Student: The target is a NUDIX domain-containing protein from Streptococcus.

Target sequence: MTEERVERLNFGVKGLMFNDEGKFLALHRWDAPQSPKLELPGGRIDFGETIEETLIREIREETNLEATPIELVTTWNYVKRDQTFQVVGIIYLASVTDLSTFKLSEEHDSYAWLELSELDRLARHFREPLEKQKEIISELVKQKRYGVV

Starting nanobody, numbered sequentially along the chain: QVQLVESGGGLVQAGGSLRLSCAASGRRLKFRTWGWFRRAPGKEREFVATIRWSNGRTFYTDSVKGRFTISRDHAKNTVSLQMNSLRPEDTAVYYCAALTESYLSTRESEYAYWGQGTRVTVSA

Predicted structure:
Amino acid sequence: MTEERVERLNFGVKGLMFNDEGKFLALHRWDAPQSPKLELPGGRIDFGETIEETLIREIREETNLEATPIELVTTWNYVKRDQTFQVVGIIYLASVTDLSTFKLSEEHDSYAWLELSELDRLARHFREPLEKQKEIISELVKQKRYGVV
Amino acid sequence: QVQLVESGGGLVQAGGSLRLSCAASGRRLKFRTWGWFRRAPGKEREFVATIRWSNGRTFYTDSVKGRFTISRDHAKNTVSLQMNSLRPEDTAVYYCAALTESYLSTRESEYAYWGQGTRVTVSA
Repeated sequence: MTEERVERLNFGVKGLMFNDEGKFLALHRWDAPQSPKLELPGGRIDFGETIEETLIREIREETNLEATPIELVTTWNYVKRDQTFQVVGIIYLASVTDLSTFKLSEEHDSYAWLELSELDRLARHFREPLEKQKEIISELVKQKRYGVV
Repeated sequence: QVQLVESGGGLVQAGGSLRLSCAASGRRLKFRTWGWFRRAPGKEREFVATIRWSNGRTFYTDSVKGRFTISRDHAKNTVSLQMNSLRPEDTAVYYCAALTESYLSTRESEYAYWGQGTRVTVSA
């Protein structure tokens, strides 16, 4: 007899961070070797944190980058196949002034800088909401809002 | 594949102190809540203390409040249990445990990752 099924709901914060070439950072999880799909940097909120504190902490932990949150872009939603785990969250535009400090943590085994035309390389739960906001994101990048500190 | 490893157990006289430490064998998993449990001879394993990694919030079983302190070290990626004013009834195998959720828990069934345990013996 298995233990009583436990269903967990979490809140996640992901960062959309562009380099000088207009490409955004995406990471590949170490524990998904059979999937080529990438995710955005970020992670789950800890009790007592604000959304911006979560974004800054997770990006630092995963990439060694110091991000400055700029503004909300859209939402995302992931439900694990076995229905035991769900994350709902937001995608936040953020800037990074010093990309030379980038260092991938052990949580991810590879990374890529993607153009907005390459959203199909992201996991579906990031791709779909970003596709809906693609024109807005493109305009924000042209205005260089992600670079304002 | 991630292992939790306890250290610092041993023999001590009543009234003495010991410091237990727990480390993860890597940082592939983010352990957001850590705990200590113990199993005394002939008894079931029981909760001792828990800590939230991000903000250091703690919770203790009543029998150890004021005597035991759980703490974390971000640089070493370790959790410690400082045990002061030890009593013979504190004799047990002490287990480090962790989970990837950020809620504090006193229930051992909610912890997904466990160390092998370290023996603490408190002599009269």

Tutor: Every structure and outcome here is a computed prediction, unconfirmed by experiment.

Student: The first trial is Lys30Asn, in the binder's CDR1 loop. Is it correct to say that it outperforms the starting design?

Tutor: No, its predicted binding is far weaker. Lys30 forms salt bridges with the target's Glu58, Glu61, Glu62 and Glu107, despite the target's positive Arg57 nearby. With asparagine, no reliable binding pose emerges. A short, neutral side chain probably cannot satisfy that acidic cluster, so Lys30 stays.

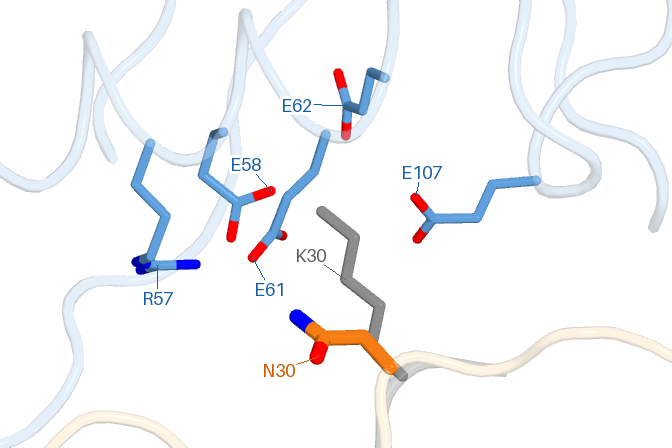
Lys30Asn laid onto the earlier pose, with the old side chain gray, the new one orange, and target Arg57, Glu58, Glu61, Glu62 and Glu107 blue. Each close-up shows one of several predicted models, with close polar atoms joined by dashes; the description keeps to bonds found in a majority of the models.

Student: How would you rate Arg32Ile, also in CDR1?

Tutor: Very harmful, by the prediction. Arg32 makes salt bridges to the target's Asp46 and Glu58 and hydrogen bonds to the backbone of its Arg44 and Ile45. Isoleucine has neither the charge nor the side-chain donors for this, which likely explains why the variant cannot be placed with confidence.

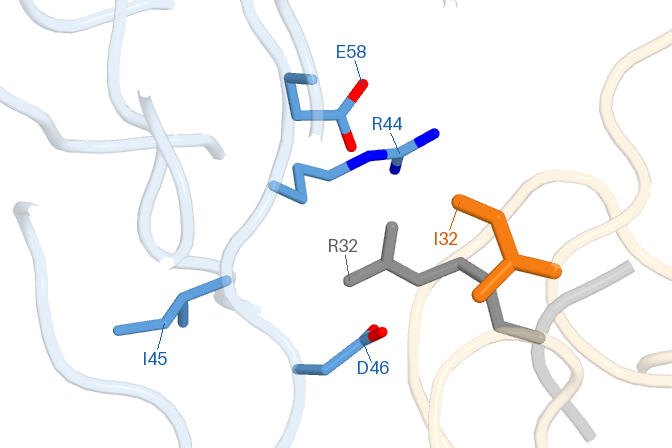
Arg32Ile with target Arg44, Ile45, Asp46 and Glu58.

Student: Is Thr100Arg, in CDR3, predicted to strengthen or weaken binding?

Tutor: Neither; predicted binding stays about the same. Thr100 hydrogen bonds through its backbone to the target's Arg44. Arginine loses that bond and sits near the like charges of target Arg29 and Arg44. The binder's Lys30 and Arg32 also give up some contact, but its Glu110 gains a backbone hydrogen bond to target Arg8, which may compensate. The edit is not kept.

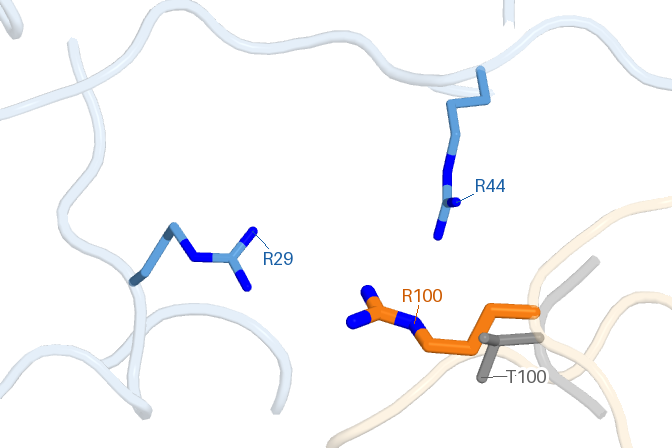
Thr100Arg with target Arg29 and Arg44.

Student: Does Tyr103Pro, in CDR3, outperform the best design so far?

Tutor: No, it is predicted to underperform. Tyr103 lies against the target's Arg8 and hydrogen bonds to it, while the proline variant has no dependable pose. Proline removes the aromatic ring and its hydroxyl and also restricts the backbone, and either change could be responsible.

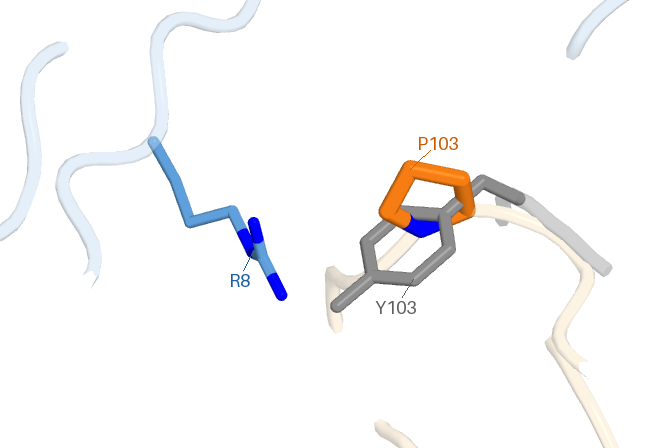
Tyr103Pro laid onto the earlier pose, with target Arg8.

Student: How does Trp34Arg, in CDR1, rate as an edit?

Tutor: Beneficial, by the prediction, and it joins the best design so far. Neither tryptophan nor arginine holds a steady contact with the target here, and elsewhere the binder's Lys30 merely stops resting against target Glu61. The contacts do not explain why trading a bulky aromatic for a flexible positive side chain helps.

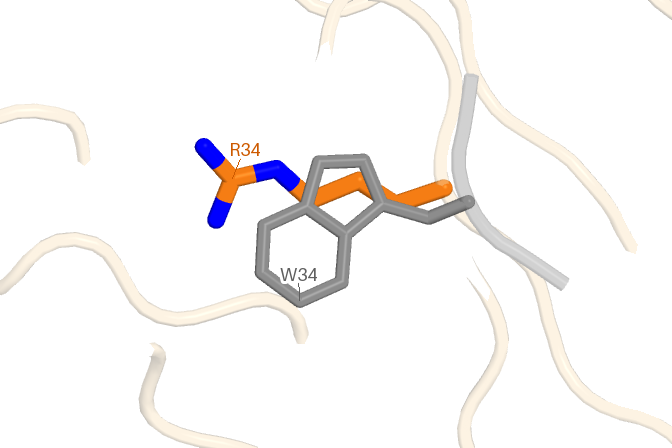
Trp34Arg, with no target residue close enough to be drawn.

Student: With Arg34 in place, should Arg28Pro in CDR1 strengthen or weaken binding?

Tutor: It is predicted to weaken it. Arg28 lies against the target's Trp30 and Glu106, whereas proline keeps only the Trp30 contact. The binder's neighboring Arg27 also loses its backbone hydrogen bond to Glu106. A long, positive side chain plausibly suits this spot because it can lie along the aromatic ring while complementing the acid. Arg28 stays.

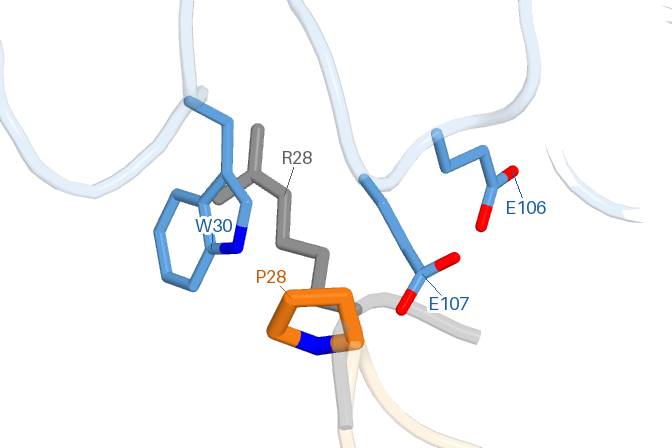
Arg28Pro with target Trp30, Glu106 and Glu107.

Student: Is it correct to say that Ser102Gly, in CDR3, outperforms the best design so far?

Tutor: Yes, it is predicted to bind better and is carried forward. In the preceding design, Ser102 rests against the target's Asp46 and hydrogen bonds to the backbone of its Phe47. Glycine gives up the Asp46 contact and bonds to Phe47 backbone to backbone. Having no side chain may let the loop settle more comfortably against the target's main chain.

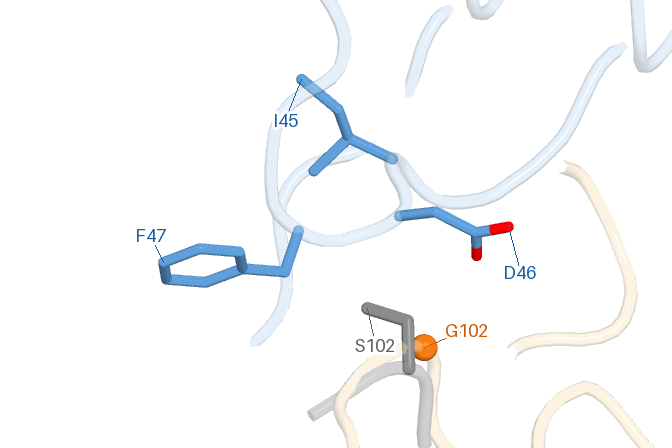
Ser102Gly with target Ile45, Asp46 and Phe47.

Student: How would you rate Leu29Pro, in CDR1?

Tutor: Most likely neutral for predicted binding, so Leu29 remains. Neither residue engages the target steadily. The binder's Arg27 loses its backbone hydrogen bond to target Glu106 but comes to rest against target Trp30, which may be a roughly even exchange.

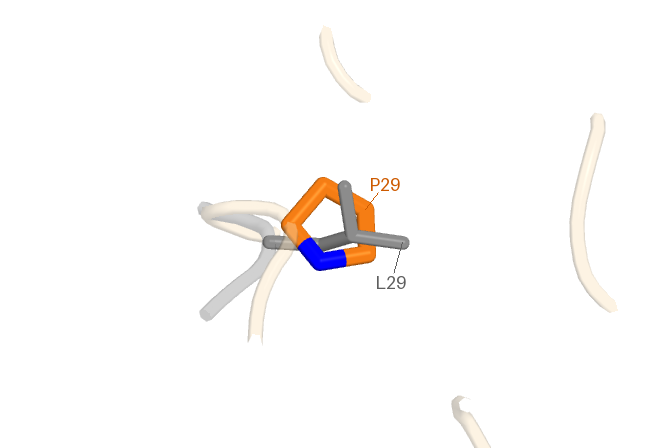
Leu29Pro, with no target residue near enough to be shown.

Student: Is Leu99Trp, in CDR3, expected to strengthen or weaken binding?

Tutor: It is expected to weaken it, and the edit is dropped. Leu99 has no lasting contact with the target, and tryptophan only grazes the target's Arg8. The large ring gains almost nothing at the interface and may crowd the CDR3 loop, although the contacts do not establish that.

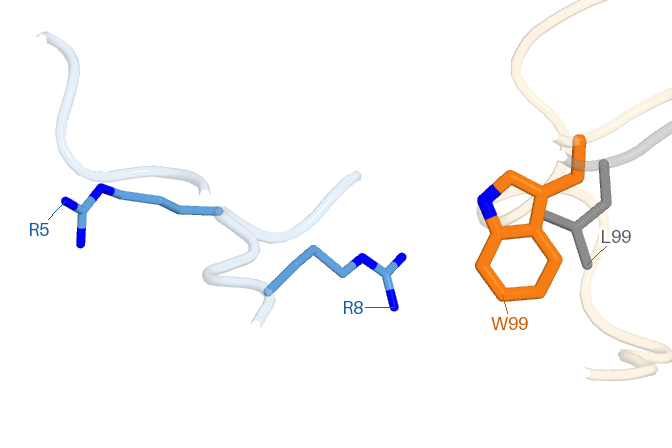
Leu99Trp with target Arg5 and Arg8.

Student: Does Gly102Arg, in CDR3, outperform the best design so far?

Tutor: No, its predicted binding falls far short. Gly102 has its main-chain hydrogen bond with the target's Phe47, while arginine leaves the pose uncertain. Glycine does better than serine here and arginine much worse, which suggests there is little room. The target's nearby arginines might also repel an added positive charge. Gly102 stays.

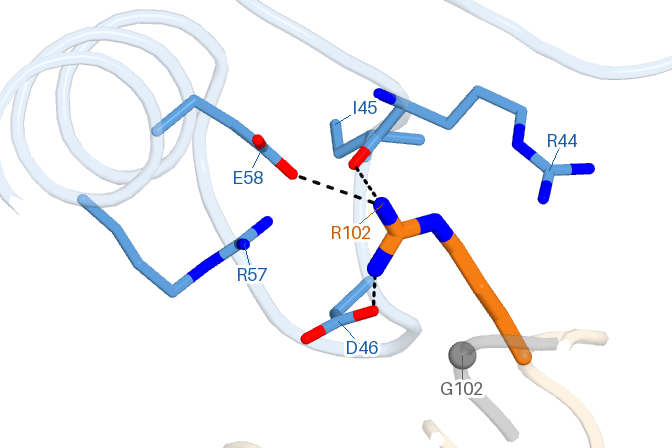
Gly102Arg with target Arg44, Ile45, Asp46, Arg57 and Glu58.

Student: How does Leu99Ser, in CDR3, rate?

Tutor: Beneficial for predicted binding, and it is kept alongside Arg34 and Gly102. Serine, like leucine, makes no steady target contact, so the interface offers no direct explanation. Since tryptophan does worse than leucine and serine does better, a small, polar residue may help the loop adopt a suitable shape.

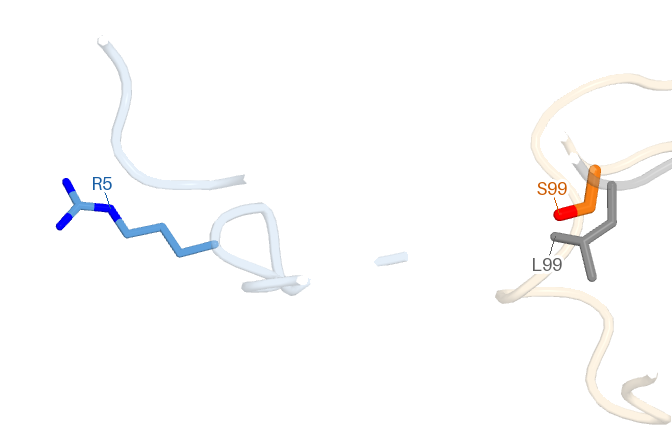
Leu99Ser with target Arg5.

Student: Is Ser109Ala, further along CDR3, predicted to strengthen or weaken binding?

Tutor: Neither; predicted binding is about level, and Ser109 stays. Neither residue touches the target consistently, so the hydroxyl seems to matter little. The binder's Lys30 loses its salt bridge to target Glu62 at no evident cost, perhaps because its other acidic partners remain.

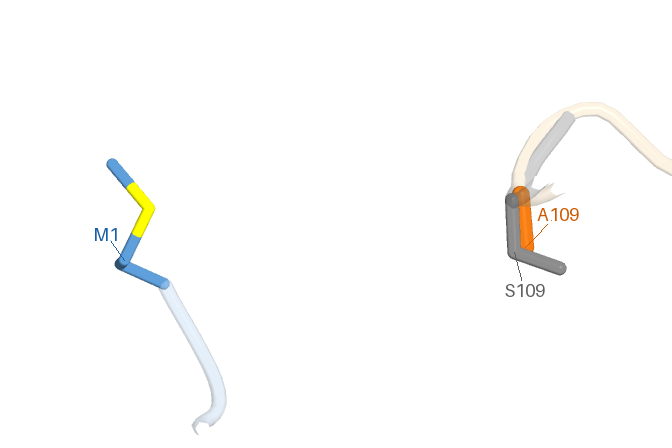
Ser109Ala with target Met1.

Student: Is it correct to say that Ser54Asp, in CDR2, outperforms the best design so far?

Tutor: No, it is predicted to bind far worse. Ser54 hydrogen bonds to the target's Asp46, and with aspartate there is no convincing bound arrangement. The edit puts a negative charge where it would face another, probably turning a favorable contact into repulsion. Ser54 is retained.

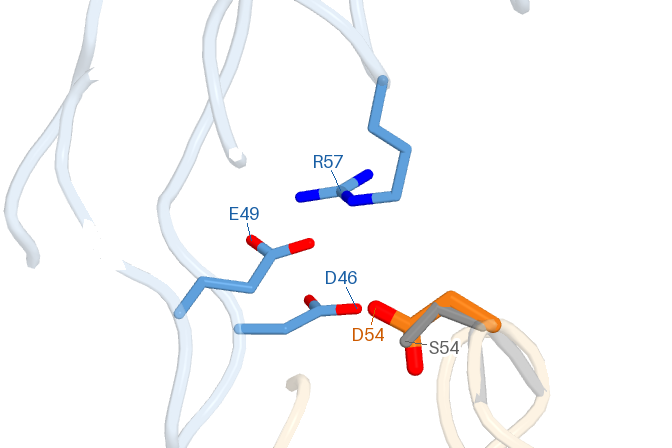
Ser54Asp laid onto the earlier pose, with target Asp46, Glu49 and Arg57.

Student: How would you rate Arg28Lys, in CDR1?

Tutor: Neutral, by the prediction, so it is not adopted. Like arginine, lysine lies against the target's Trp30 and Glu106 and hydrogen bonds through its backbone to Trp30. Only the salt bridge from the binder's Lys30 to target Glu62 is lost. Either long, positive side chain appears to serve at position 28.

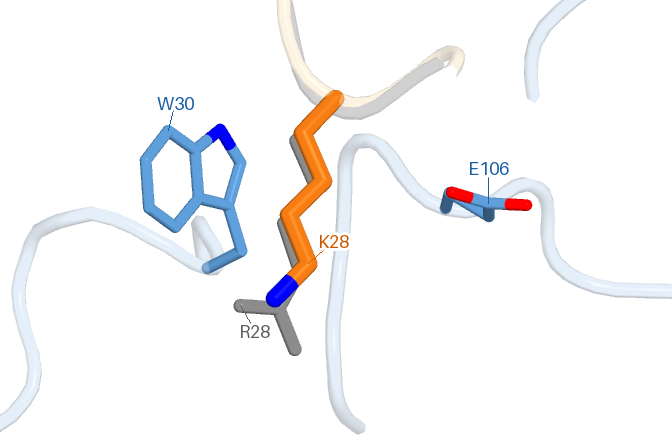
Arg28Lys with target Trp30 and Glu106.

Student: Should Arg28His strengthen or weaken binding?

Tutor: It is predicted to weaken it. Histidine still touches the target's Trp30 and Glu106, and even adds a hydrogen bond to the Glu106 backbone. However, the binder loses the backbone hydrogen bonds from position 28 to Trp30 and from Arg27 to Glu106. A shorter, mostly neutral ring may hold this stretch of loop less well.

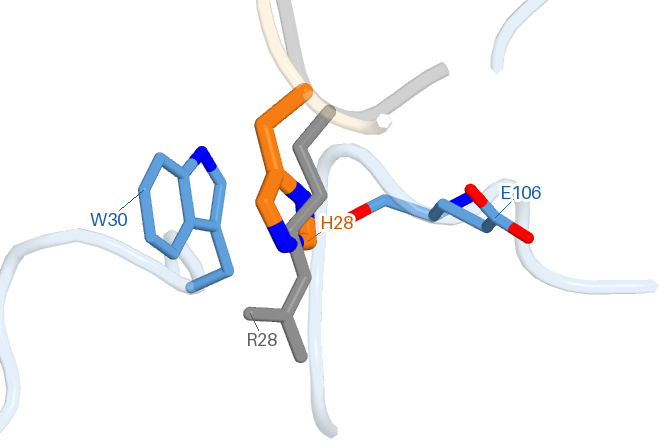
Arg28His with target Trp30 and Glu106.

Student: Does Glu108Asp, in CDR3, outperform the best design so far?

Tutor: No, predicted binding is on par, and Glu108 stays. The edit shortens the side chain while preserving its negative charge. Neither version has a persistent target contact, so there is probably little to disturb.

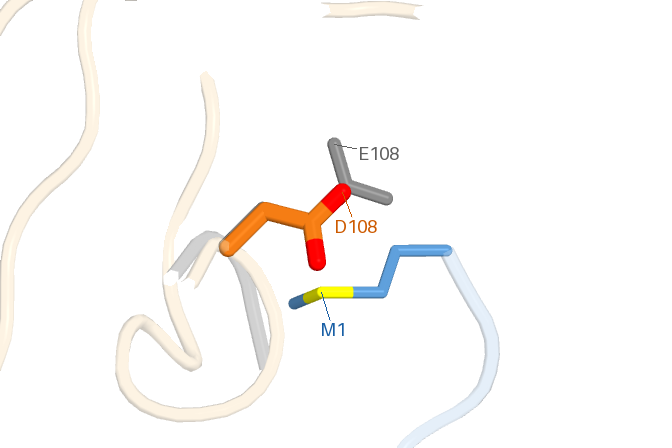
Glu108Asp with target Met1.

Student: How does Lys30Tyr, in CDR1, rate?

Tutor: Very harmful to predicted binding. The salt bridges to the target's Glu58, Glu61, Glu62 and Glu107 disappear, and the binder takes a different pose, with tyrosine against target Glu106. Small asparagine and large tyrosine both do far worse than lysine, which points to the missing positive charge as the likely cause.

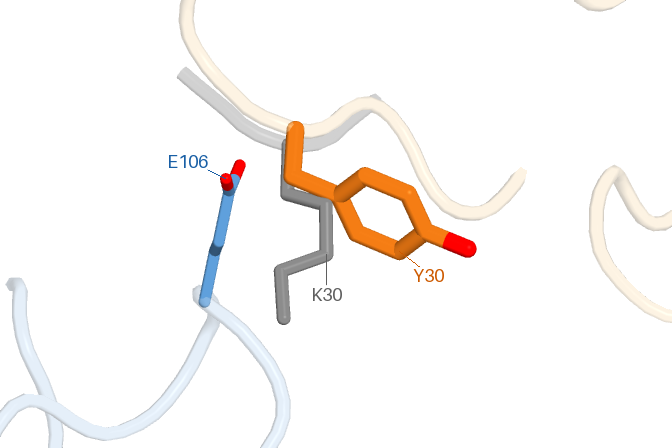
Lys30Tyr with target Glu106, the old binder laid onto the new pose.

Student: Is Arg28Leu predicted to strengthen or weaken binding?

Tutor: It is predicted to weaken it. Leucine holds neither of arginine's target partners, Trp30 and Glu106. The binder also loses the Arg27 backbone bond to Glu106 and the Lys30 salt bridge to target Glu62. Proline, histidine and leucine all fall short where lysine holds level, so length and positive charge seem to count for more than hydrophobicity.

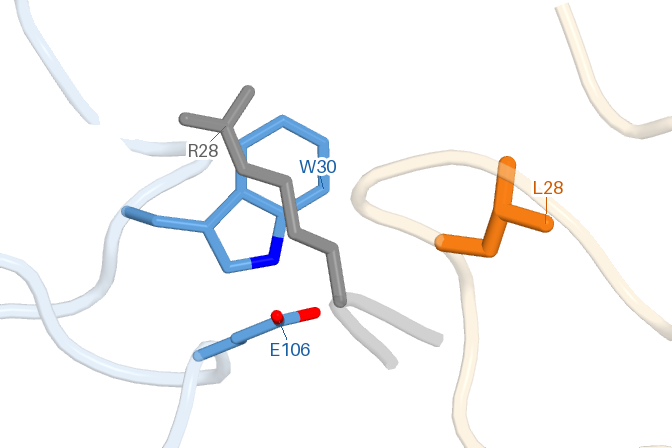
Arg28Leu with target Trp30 and Glu106.

Student: Which design comes out best overall?

Tutor: The one carrying Trp34Arg, Ser102Gly and Leu99Ser. Its predicted binding is far better than the starting design's, though confidence in the modelled interface is moderate.

Final sequence: QVQLVESGGGLVQAGGSLRLSCAASGRRLKFRTRGWFRRAPGKEREFVATIRWSNGRTFYTDSVKGRFTISRDHAKNTVSLQMNSLRPEDTAVYYCAASTEGYLSTRESEYAYWGQGTRVTVSA

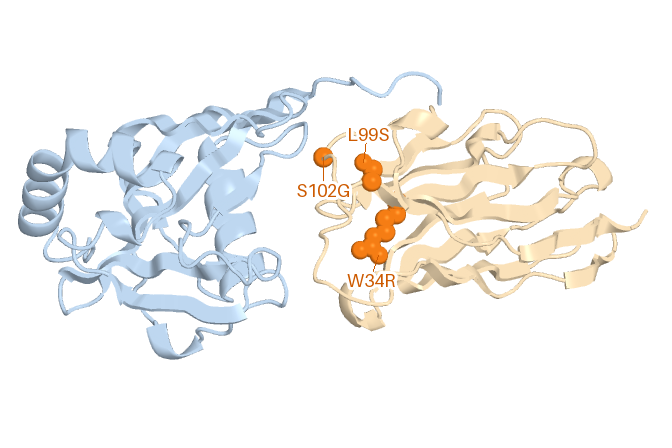
The whole final complex, with the target pale blue, the binder pale orange, and side chains that differ from the start as orange spheres.

Student: What does this target want from a binder?

Tutor: The predictions favor a positively charged CDR1 facing the target's acidic residues. That means Lys30 for the target's Glu58, Glu61, Glu62 and Glu107, Arg32 for its Asp46 and the adjoining backbone, and arginine or lysine at binder position 28 for its Trp30 and Glu106. In CDR2, they favor a small, neutral hydrogen-bonding residue, Ser54, beside target Asp46.

In CDR3, they favor Gly102 against the backbone of target Phe47, and Tyr103 at target Arg8. The binder's Glu101 and Glu110 pair with target Arg44 and Arg8 respectively, while its Arg27 meets target Glu106 and its Arg52 meets target Phe47, though no edit tests those binder positions. Arg34 and a small, polar Ser99 are also preferred in the binder, even without steady target contacts.

The predictions argue against removing the positive charge at binder positions 28, 30 or 32, putting an acid at 54, adding bulk at 99 or 102, and placing proline at 103.